# Substitutions in a minibinder against a bacterial ABC transporter-like protein

The target is a bacterial ABC transporter-like protein: MIEIVGLTKVFSEKIIAVDNIDLKINEGKVVGFLGPNGAGKTTTLNMIVGLCKPTSGKIFINGIDVREEPEKVKKVIGFVPDEPLLFEKITGISYLNFICDIFEVPLEERRKRGGWLLQAFKLLDAIKDPISTYSHGMRQKLALISALIHKPKILILDEPIVGLDPESASILKQIMKRHASNGNLVFFTTHIMEIAEKICDEIAIIDKGKIVFQGTINELRQLKGDKSLEQLFLEVTKSENEEIDFSFLD

The starting minibinder has 68 residues: SILERIRAVKKKLVAAVVKYVHSSKEGRERLFRFVRRELKKFEDIADDMDEEADKELMKFKAQHWALL

The predicted pose of the binder on its target:
């Protein structure tokens, strides 16, 4: 469970990135965190995982205050940031073993889970190569594997599907749904409404640092009409302030 | 400048990770303490950083979250 209470983040005393938000996200769900670029998504995720100190408010992971007991919270989180890591001289396998050492993953589990994950994401042939030779998509796969190998209860994923080939995106979506069906939690960002519509049990929409909706997509349709999630998203985020005249294209 | 200090610390931390990735548990614990100490220097001034410096530091911290 993720619980966010009165969360605010202000940068340089004038930039309000997150403005007094409340969220409660229960286990057993794939939850999409939606919003325009700059709306507060990455800042919120960074505060959840303990990288960024809130200006005010509290975050609890399974009842544990992220700021009070960060090491306990870290053990239950699998985190993938928006940009994958870059190393010039570390191999994928050396990095993966290093992550396993940090999270104290037993050797038997490394072989079993690591082998399955490497095969599923088709990274097995490249894992012995330096990460510097990896494409952006391969680095994303390594980050996903690294986040999953220690059996976290809560997946926090920032734009995890962008840059993946279709087969890997399909595998990730199936992992996310299985994780939730096993009573665990996935909280992820995406700007691709079609993905959110297909896999999310619940969504939360942030705009200009404020939560403007939380619930199921069906609940949103009951409030706003039987429309695509993309159209509903545009209505809720104030992107309709001005009509654009396209007749100049004629 | 703060941005130049962040970039210098990033290079130093990446080099340390490369050096210690195959080390013993004791060596890795020294690495963790080093990384946390170097990044803690920016914690007190995080809200006063310009936008570019703050984004650079946060991106680096996020990429190395497991160490922190």
């Amino acid at each position: 469970m993720i619980e966010i209470v009165g969360l605010t983040k202000v940068f340089s005393e004038k930039i309000i990135a997150v403005d007094n938000i409340d969220l409660k996200i229960n286990e057993g769900k794939v939850v999409g965190f939606l919003g325009p670029n700059g709306a507060g998504k990455t800042t919120t995720l960074n505060m959840i995982v303990g990288l960024c100190k809130p200006t005010s408010g509290k975050i609890f992971i399974n009842g544990i205050d992220v700021r009070e007991e960060p090491e306990k919270v870290k053990k239950v989180i699998g985190f993938v940031p928006d940009e994958p890591l870059l190393f010039e001289k570390i191999t994928g396998i050396s990095y993966l073993n290093f992550i396993c050492d940090i999270f104290e993953v037993p050797l038997e589990e490394r072989r079993k889970r690591g082998g399955w994950l490497l095969q599923a994401f088709k990274l097995l042939d490249a894992i012995k190569d330096p990460i510097s030779t990896y494409s952006h998509g391969m680095r994303q796969k390594l980050a996903l594997i690294s986040a999953l190998i220690h059996k976290p209860k809560i997946l926090i994923l920032d734009e995890p599907i962008v840059g993946l080939d279709p087969e890997s995106a399909s595998i990730l979506k199936q992992i996310m749904k299985r994780h939730a069906s096993n009573g665990n939690l996935v909280f992820f960002t995406t700007h691709i409404m079609e993905i959110a519509e297909k896999i999310c049990d619940e969504i939360a929409i942030i705009d200009k640092g404020k939560i403007v909706f939380q619930g199921t997509i069906n609940e949103l349709r009951q409030l706003k009409g039987d429309k695509s999630l993309e159209q509903l998203f545009l209505e809720v985020t104030k992107s309709e302030n001005e009509e654009i005249d396209f007749s100049f294209l004629d | 400048s703060i941005l130049e200090r962040i970039r210098a610390v990033k290079k130093k931390l990446v080099a340390a990770v490369v050096k210690y990735v195959h080390s013993s548990k004791e060596g890795r614990e020294r690495l963790f303490r080093f990384v946390r100490r170097e990044l803690k220097k920016f914690e007190d001034i995080a809200d006063d950083m310009d936008e570019e410096a703050d984004k650079e530091l946060m991106k680096f911290k996020a990429q190395h979250w497991a160490l922190l």

Nothing here is measured in a lab; both the structures and the effects of substitutions are computational predictions.

## Trial 1: V17Y/R28W/W65M

The binder's Val17 (helix 1) touches target Phe87 and Phe98, while its Arg28 (helix 2) meets Phe98 and forms a salt bridge with Asp101. Binder Trp65 (helix 3) nestles among target Val49, Leu51, Lys74, Ile77, Phe79 and Phe103, hydrogen-bonding to the Val49 backbone.

The combination is predicted to be severely damaging. The variant cannot be placed reliably on the target, so contacts cannot show which substitution is responsible.

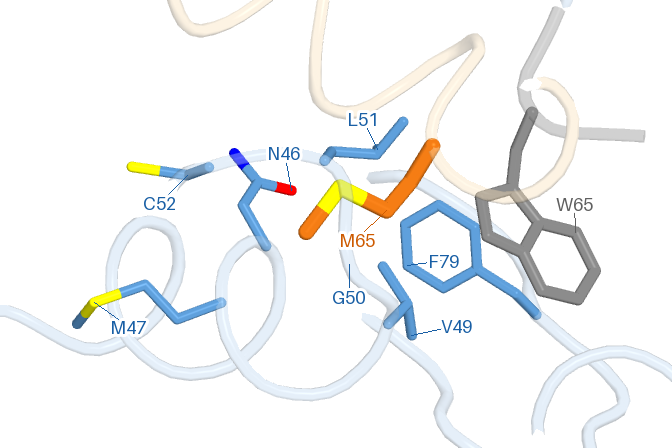
W65M overlaid on the parent's pose near target Val49, Leu51 and Phe79, with the old side chain gray, the new one orange and target residues blue. The close-ups each come from a single predicted structure, whose polar contacts are dashed; the description keeps to bonds found in a majority of the models.

## Trial 2: F32V/W65A/A66I

Besides Trp65, this changes binder Phe32 (helix 2), which touches target Ile102, and binder Ala66 (helix 3), which touches target Phe103 and bonds through its backbone to Lys74.

The variant underperforms badly in silico. Val32 makes no lasting contact, Ala65 reaches only target Leu51 and Phe79, and Ile66 meets Ile99 and Phe103. Emptying the tryptophan's pocket is a likely cause, though it is not tested alone.

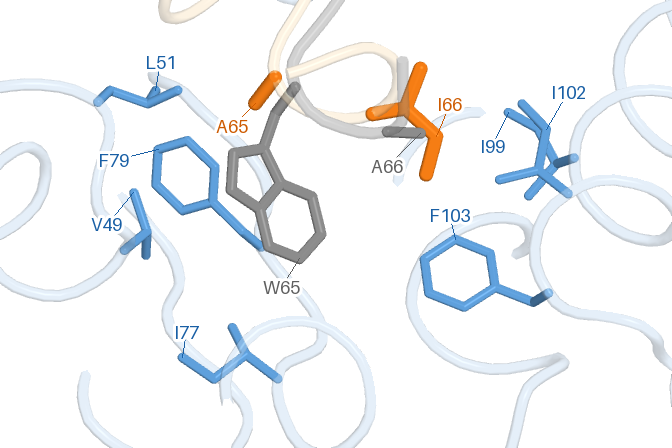
W65A and A66I with target Leu51, Phe79, Ile99 and Phe103.

## Trial 3: L68Y

The binder's last residue, Leu68, only grazes target Leu51, Glu71 and Lys74. Tyrosine here is computed to be unfavorable. It settles against Leu51, while binder Val21 loses target Phe98, so accommodating the ring may shift the binder elsewhere.

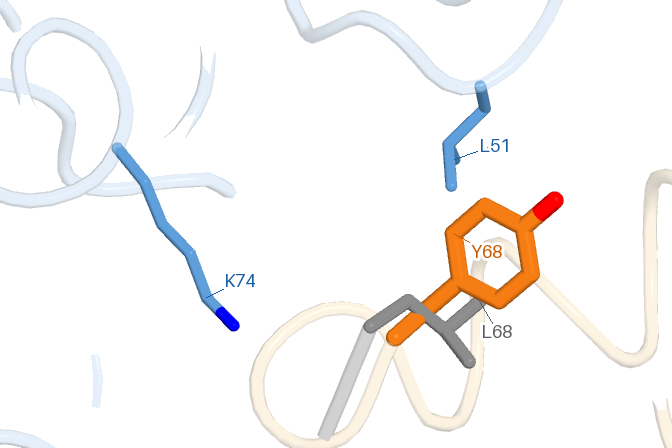
L68Y beside target Leu51 and Lys74.

## Trial 4: Y20N

Tyr20, in binder helix 1, has no consistent partner on the target. Asparagine is predicted to be tolerated, and the starting design remains the parent sequence. Asn20 merely brushes target Phe98, suggesting that neither side chain contributes much.

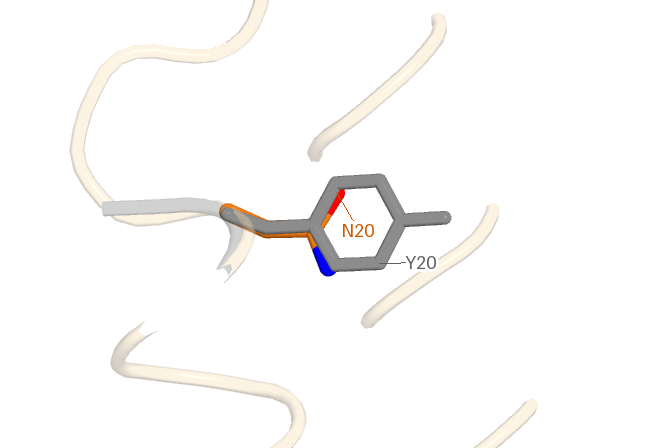
Y20N, with no target residue close enough to draw.

## Trial 5: Y20N/F32K/D54R

Y20N returns alongside substitutions at binder Phe32, which rests on target Ile102, and binder Asp54 (helix 3), which lies against target Phe11.

This variant is expected to be a much stronger binder and becomes the parent sequence. Asn20 and Lys32 hardly reach the target, and Arg54 stays on Phe11. In the binder's loop, Asp47 gains contact with Phe11, while Met49 loses a backbone hydrogen bond to target Ser12. A larger, non-acidic residue at 54 may suit the Phe11 ring, but F32K or the combination could equally explain the gain.

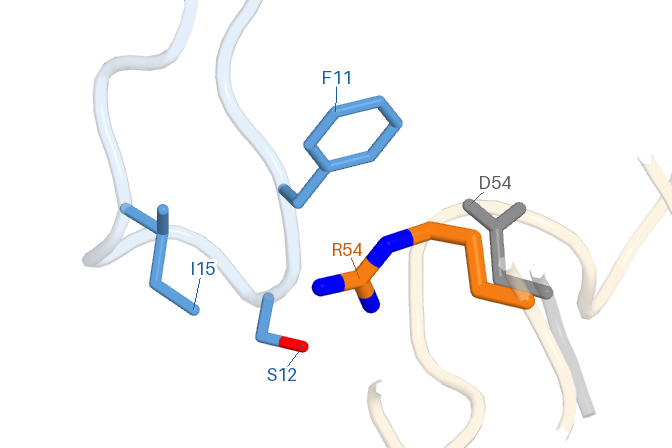
D54R near target Phe11, Ser12 and Ile15.

## Trial 6: V18A/A66Y/L67F

Binder Val18 (helix 1) contacts target Ile90. In helix 3, Ala66 meets target Phe103 and Lys74, and Leu67 covers target Phe98 and Ile102.

The predicted effect is negative. Tyr66 spreads over target Phe98, Ile99, Ile102 and Phe103, but Ala18 nearly lets go of Ile90, and Phe67 keeps only Phe98. Lost packing or crowding between the new rings could be responsible.

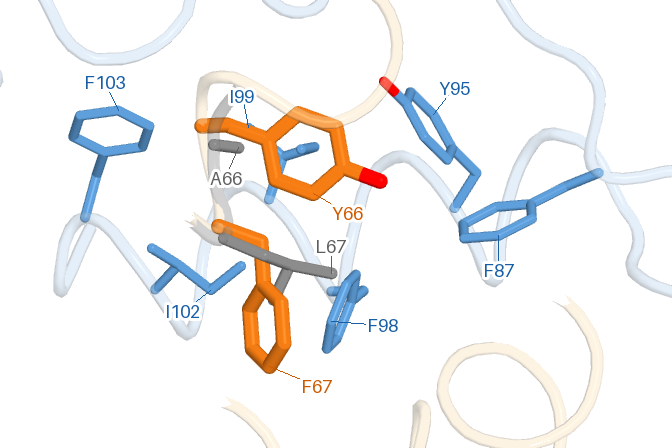
A66Y and L67F with target Phe98, Ile99, Ile102 and Phe103.

## Trial 7: K40G

Binder Lys40 sits in helix 2 without a stable target contact. Glycine is computed to be neutral and is not kept. It makes no contact either, and the helix apparently absorbs its extra flexibility.

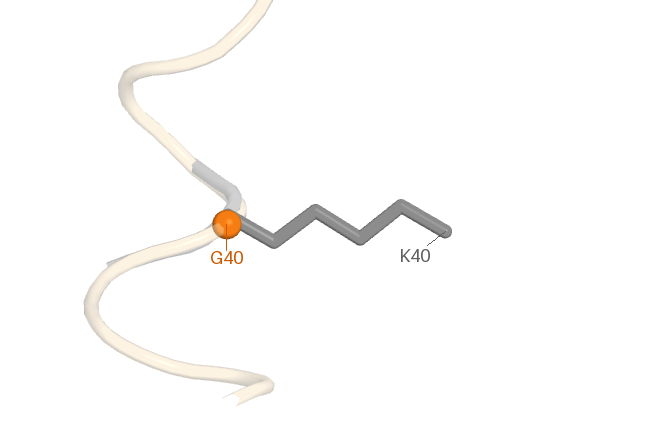
K40G, with no target residue within drawing range.

## Trial 8: V17W/W65F/L68D

In the binder, Val17 touches target Phe87 and Phe98, Trp65 fills its pocket, and Leu68 skims the pocket's edge.

The result is computed to be highly unfavorable. Trp17 adds target Ile90 and Tyr95 as its neighbor Val18 loses Ile90, and Asp68 bonds through its backbone to target Lys74. Phe65 retains the pocket contacts but lacks the indole NH that bonds to target Val49. That missing bond is one plausible cause, and bulk at 17 is another.

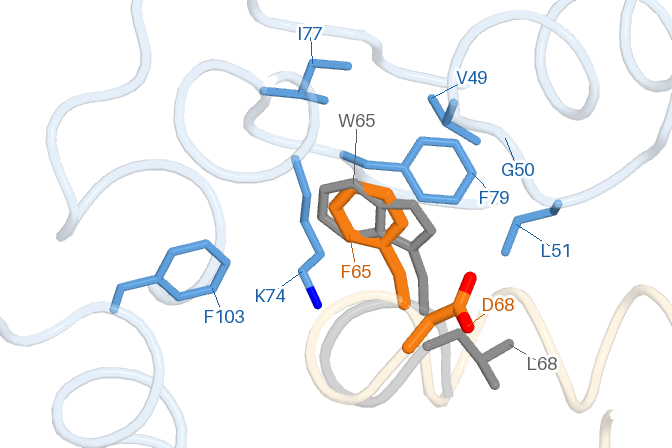
W65F and L68D with target Val49, Leu51, Lys74 and Phe79.

## Trial 9: K61Y/W65K/L68N

Binder Lys61 (helix 3) lies against target Leu51 and hydrogen-bonds to its backbone. Trp65 and, faintly, Leu68 touch the same leucine.

Replacing all three is expected to give a far weaker binder. No dependable bound arrangement emerges. Burying lysine's charge in a mostly hydrophobic pocket is probably costly, although the other substitutions may contribute.

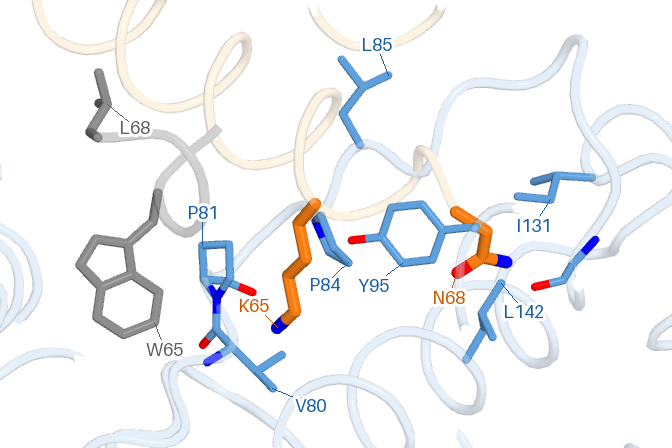
W65K and L68N overlaid on the parent's pose, with target Val80, Pro81, Pro84 and Leu85.

## Trial 10: L67K

Binder Leu67 lies across target Phe98 and Ile102. With lysine in its place, the design underperforms in silico. Lys67 holds Phe98 but loses Ile102, suggesting that this greasy patch prefers a branched hydrocarbon to a slender, charged chain.

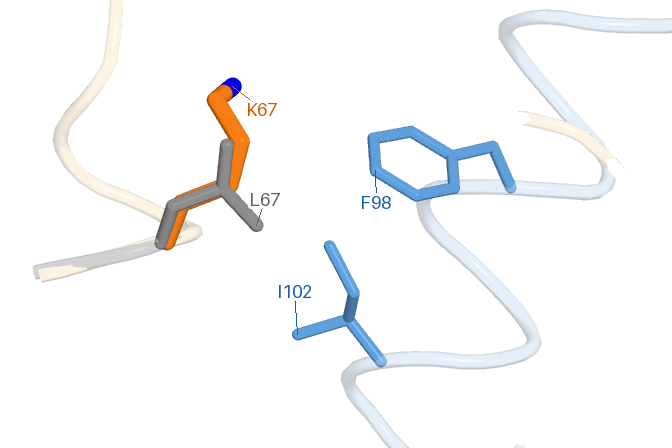
L67K beside target Phe98 and Ile102.

## Trial 11: A66T

Binder Ala66 touches target Phe103 and makes a backbone hydrogen bond to Lys74. Threonine is predicted to be tolerated, leaving the parent sequence unchanged. It keeps Phe103 and adds target Ile99 but lacks the Lys74 bond, perhaps an even trade.

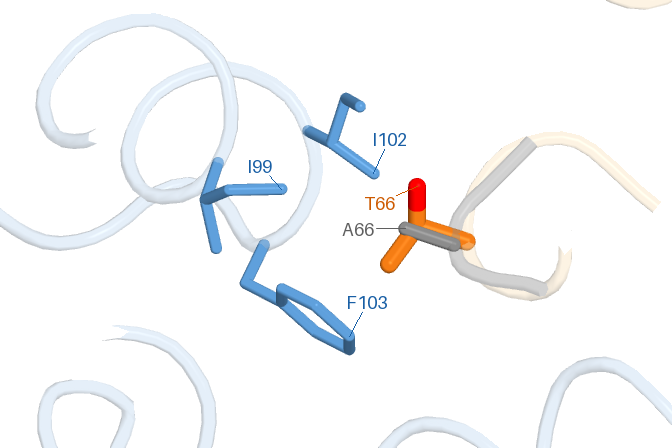
A66T with target Ile99, Ile102 and Phe103.

## Trial 12: Q63Y

Gln63, in binder helix 3, contacts target Pro84 and Leu85 and bonds to the Glu83 backbone. The predicted effect is neutral, so glutamine stays. Tyr63 lies along target Leu85, Leu86 and Phe87, bonding to the backbones of the last two. This loop seems to accept alternative hydrogen-bonding arrangements.

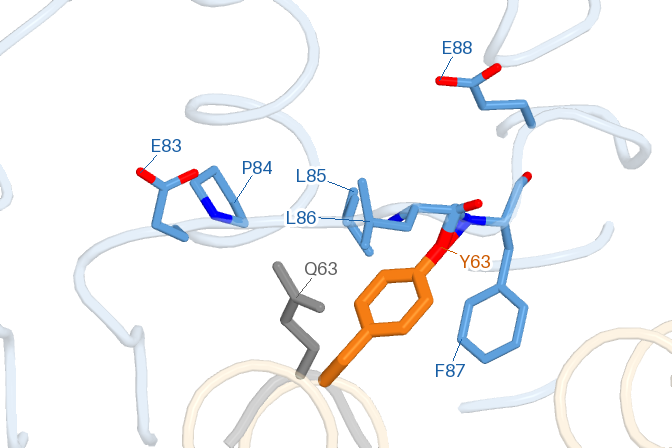
Q63Y along the target loop from Glu83 to Glu88.

## Trial 13: R28E/D48S/L67F

On the binder, Arg28 pairs with target Asp101, loop residue Asp48 grazes target Ser12, and Leu67 covers target Phe98 and Ile102.

The set is predicted to be very damaging. Ser48 still grazes Ser12, and Phe67 keeps both partners while adding target Phe87. Glu28, however, places a negative charge beside Asp101. Repulsion is the likeliest explanation, though unproven, since L67F also appears in the unfavorable trial 6.

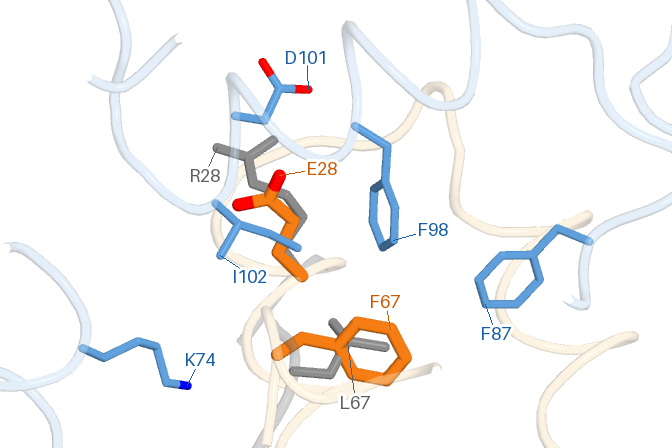
L67F and R28E with target Phe87, Phe98, Asp101 and Ile102.

## Trial 14: V21R

Val21, in the loop after binder helix 1, touches target Ile90, Ser94 and Phe98. Arginine performs about equally in silico and is not carried forward. It preserves the hydrophobic contacts, probably through its long stem, and hydrogen-bonds to Ser94. That may offset two losses: binder Arg28's salt bridge and binder Met58's contact with target Asn46.

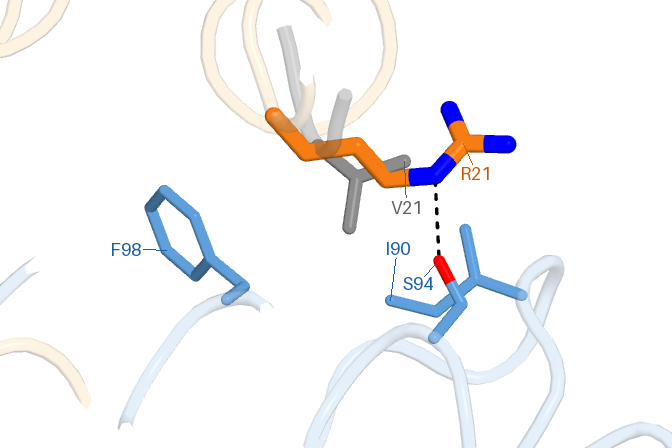
V21R with target Ile90, Ser94 and Phe98.

## Trial 15: V14D

Val14, in binder helix 1, leans on target Phe87. Aspartate is predicted to be advantageous and joins the parent sequence. Asp14 still touches Phe87, while binder Met58 loses target Asn46, Leu51 and Cys52. These contacts do not explain the improvement.

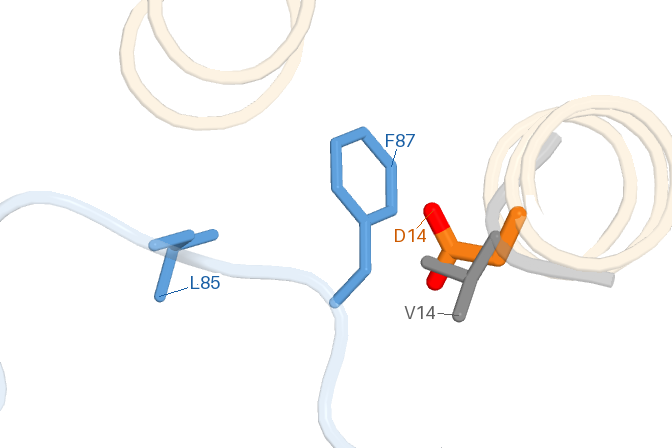
V14D near target Leu85 and Phe87.

## Trial 16: K25E/R54F/K59M

Binder Lys25 (helix 2) and Lys59 (helix 3) form salt bridges with target Glu104 and Glu83, respectively. Lys59 also touches target Leu85, and Arg54 rests on target Phe11.

The combination is computed to be neutral and is not adopted. Both bridges vanish and Glu25 sits near the like-charged Glu104, but Phe54 keeps Phe11 and Met59 keeps Leu85. New packing of binder Met58 on target Leu51, and binder Phe60 on Leu85, may compensate.

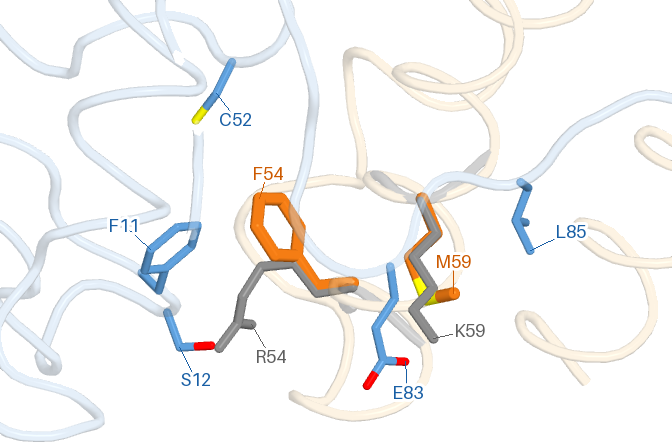
K59M and R54F with target Phe11, Glu83 and Leu85.

## The final design

The best design, computed to be far more favorable than the start, carries V14D/Y20N/F32K/D54R: SILERIRAVKKKLDAAVVKNVHSSKEGRERLKRFVRRELKKFEDIADDMDEEARKELMKFKAQHWALL

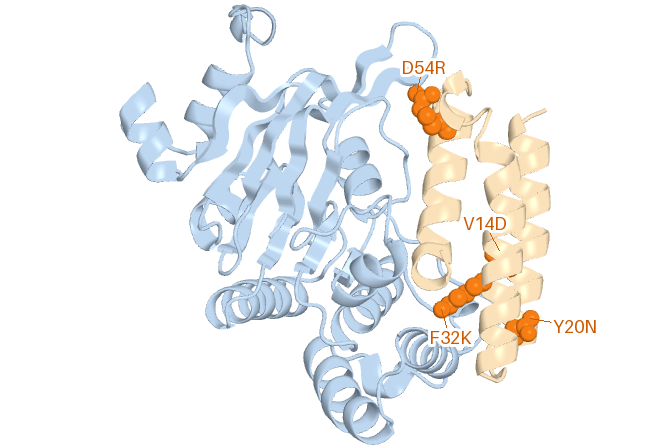
The final complex, with the target pale blue, the binder pale orange and side chains that differ from the start as orange spheres.

## What this target wants from a binder

The predictions favor tryptophan at binder position 65, filling the pocket around target Leu51 and Phe79 and bonding to the Val49 backbone. Every variant replacing it fares far worse, although each carries other substitutions too. They also favor leucine at 67 against target Phe98 and Ile102, and are consistent with compact hydrophobic residues at 17 and 18 against target Phe87, Ile90 and Phe98.

Around that core, the predictions favor keeping arginine at 28 opposite target Asp101, placing aspartate at 14, and taking Asn20, Lys32 and Arg54 as a set. Binder positions 21, 40, 63 and 66 each accept an alternative, as do 25, 54 and 59 together, so several salt bridges appear replaceable.

The changes to avoid are lysine at 67, tyrosine at 68 and, less certainly, an acid at 28 or a large ring at 17. Extra contacts from a bigger side chain do not by themselves improve predicted binding.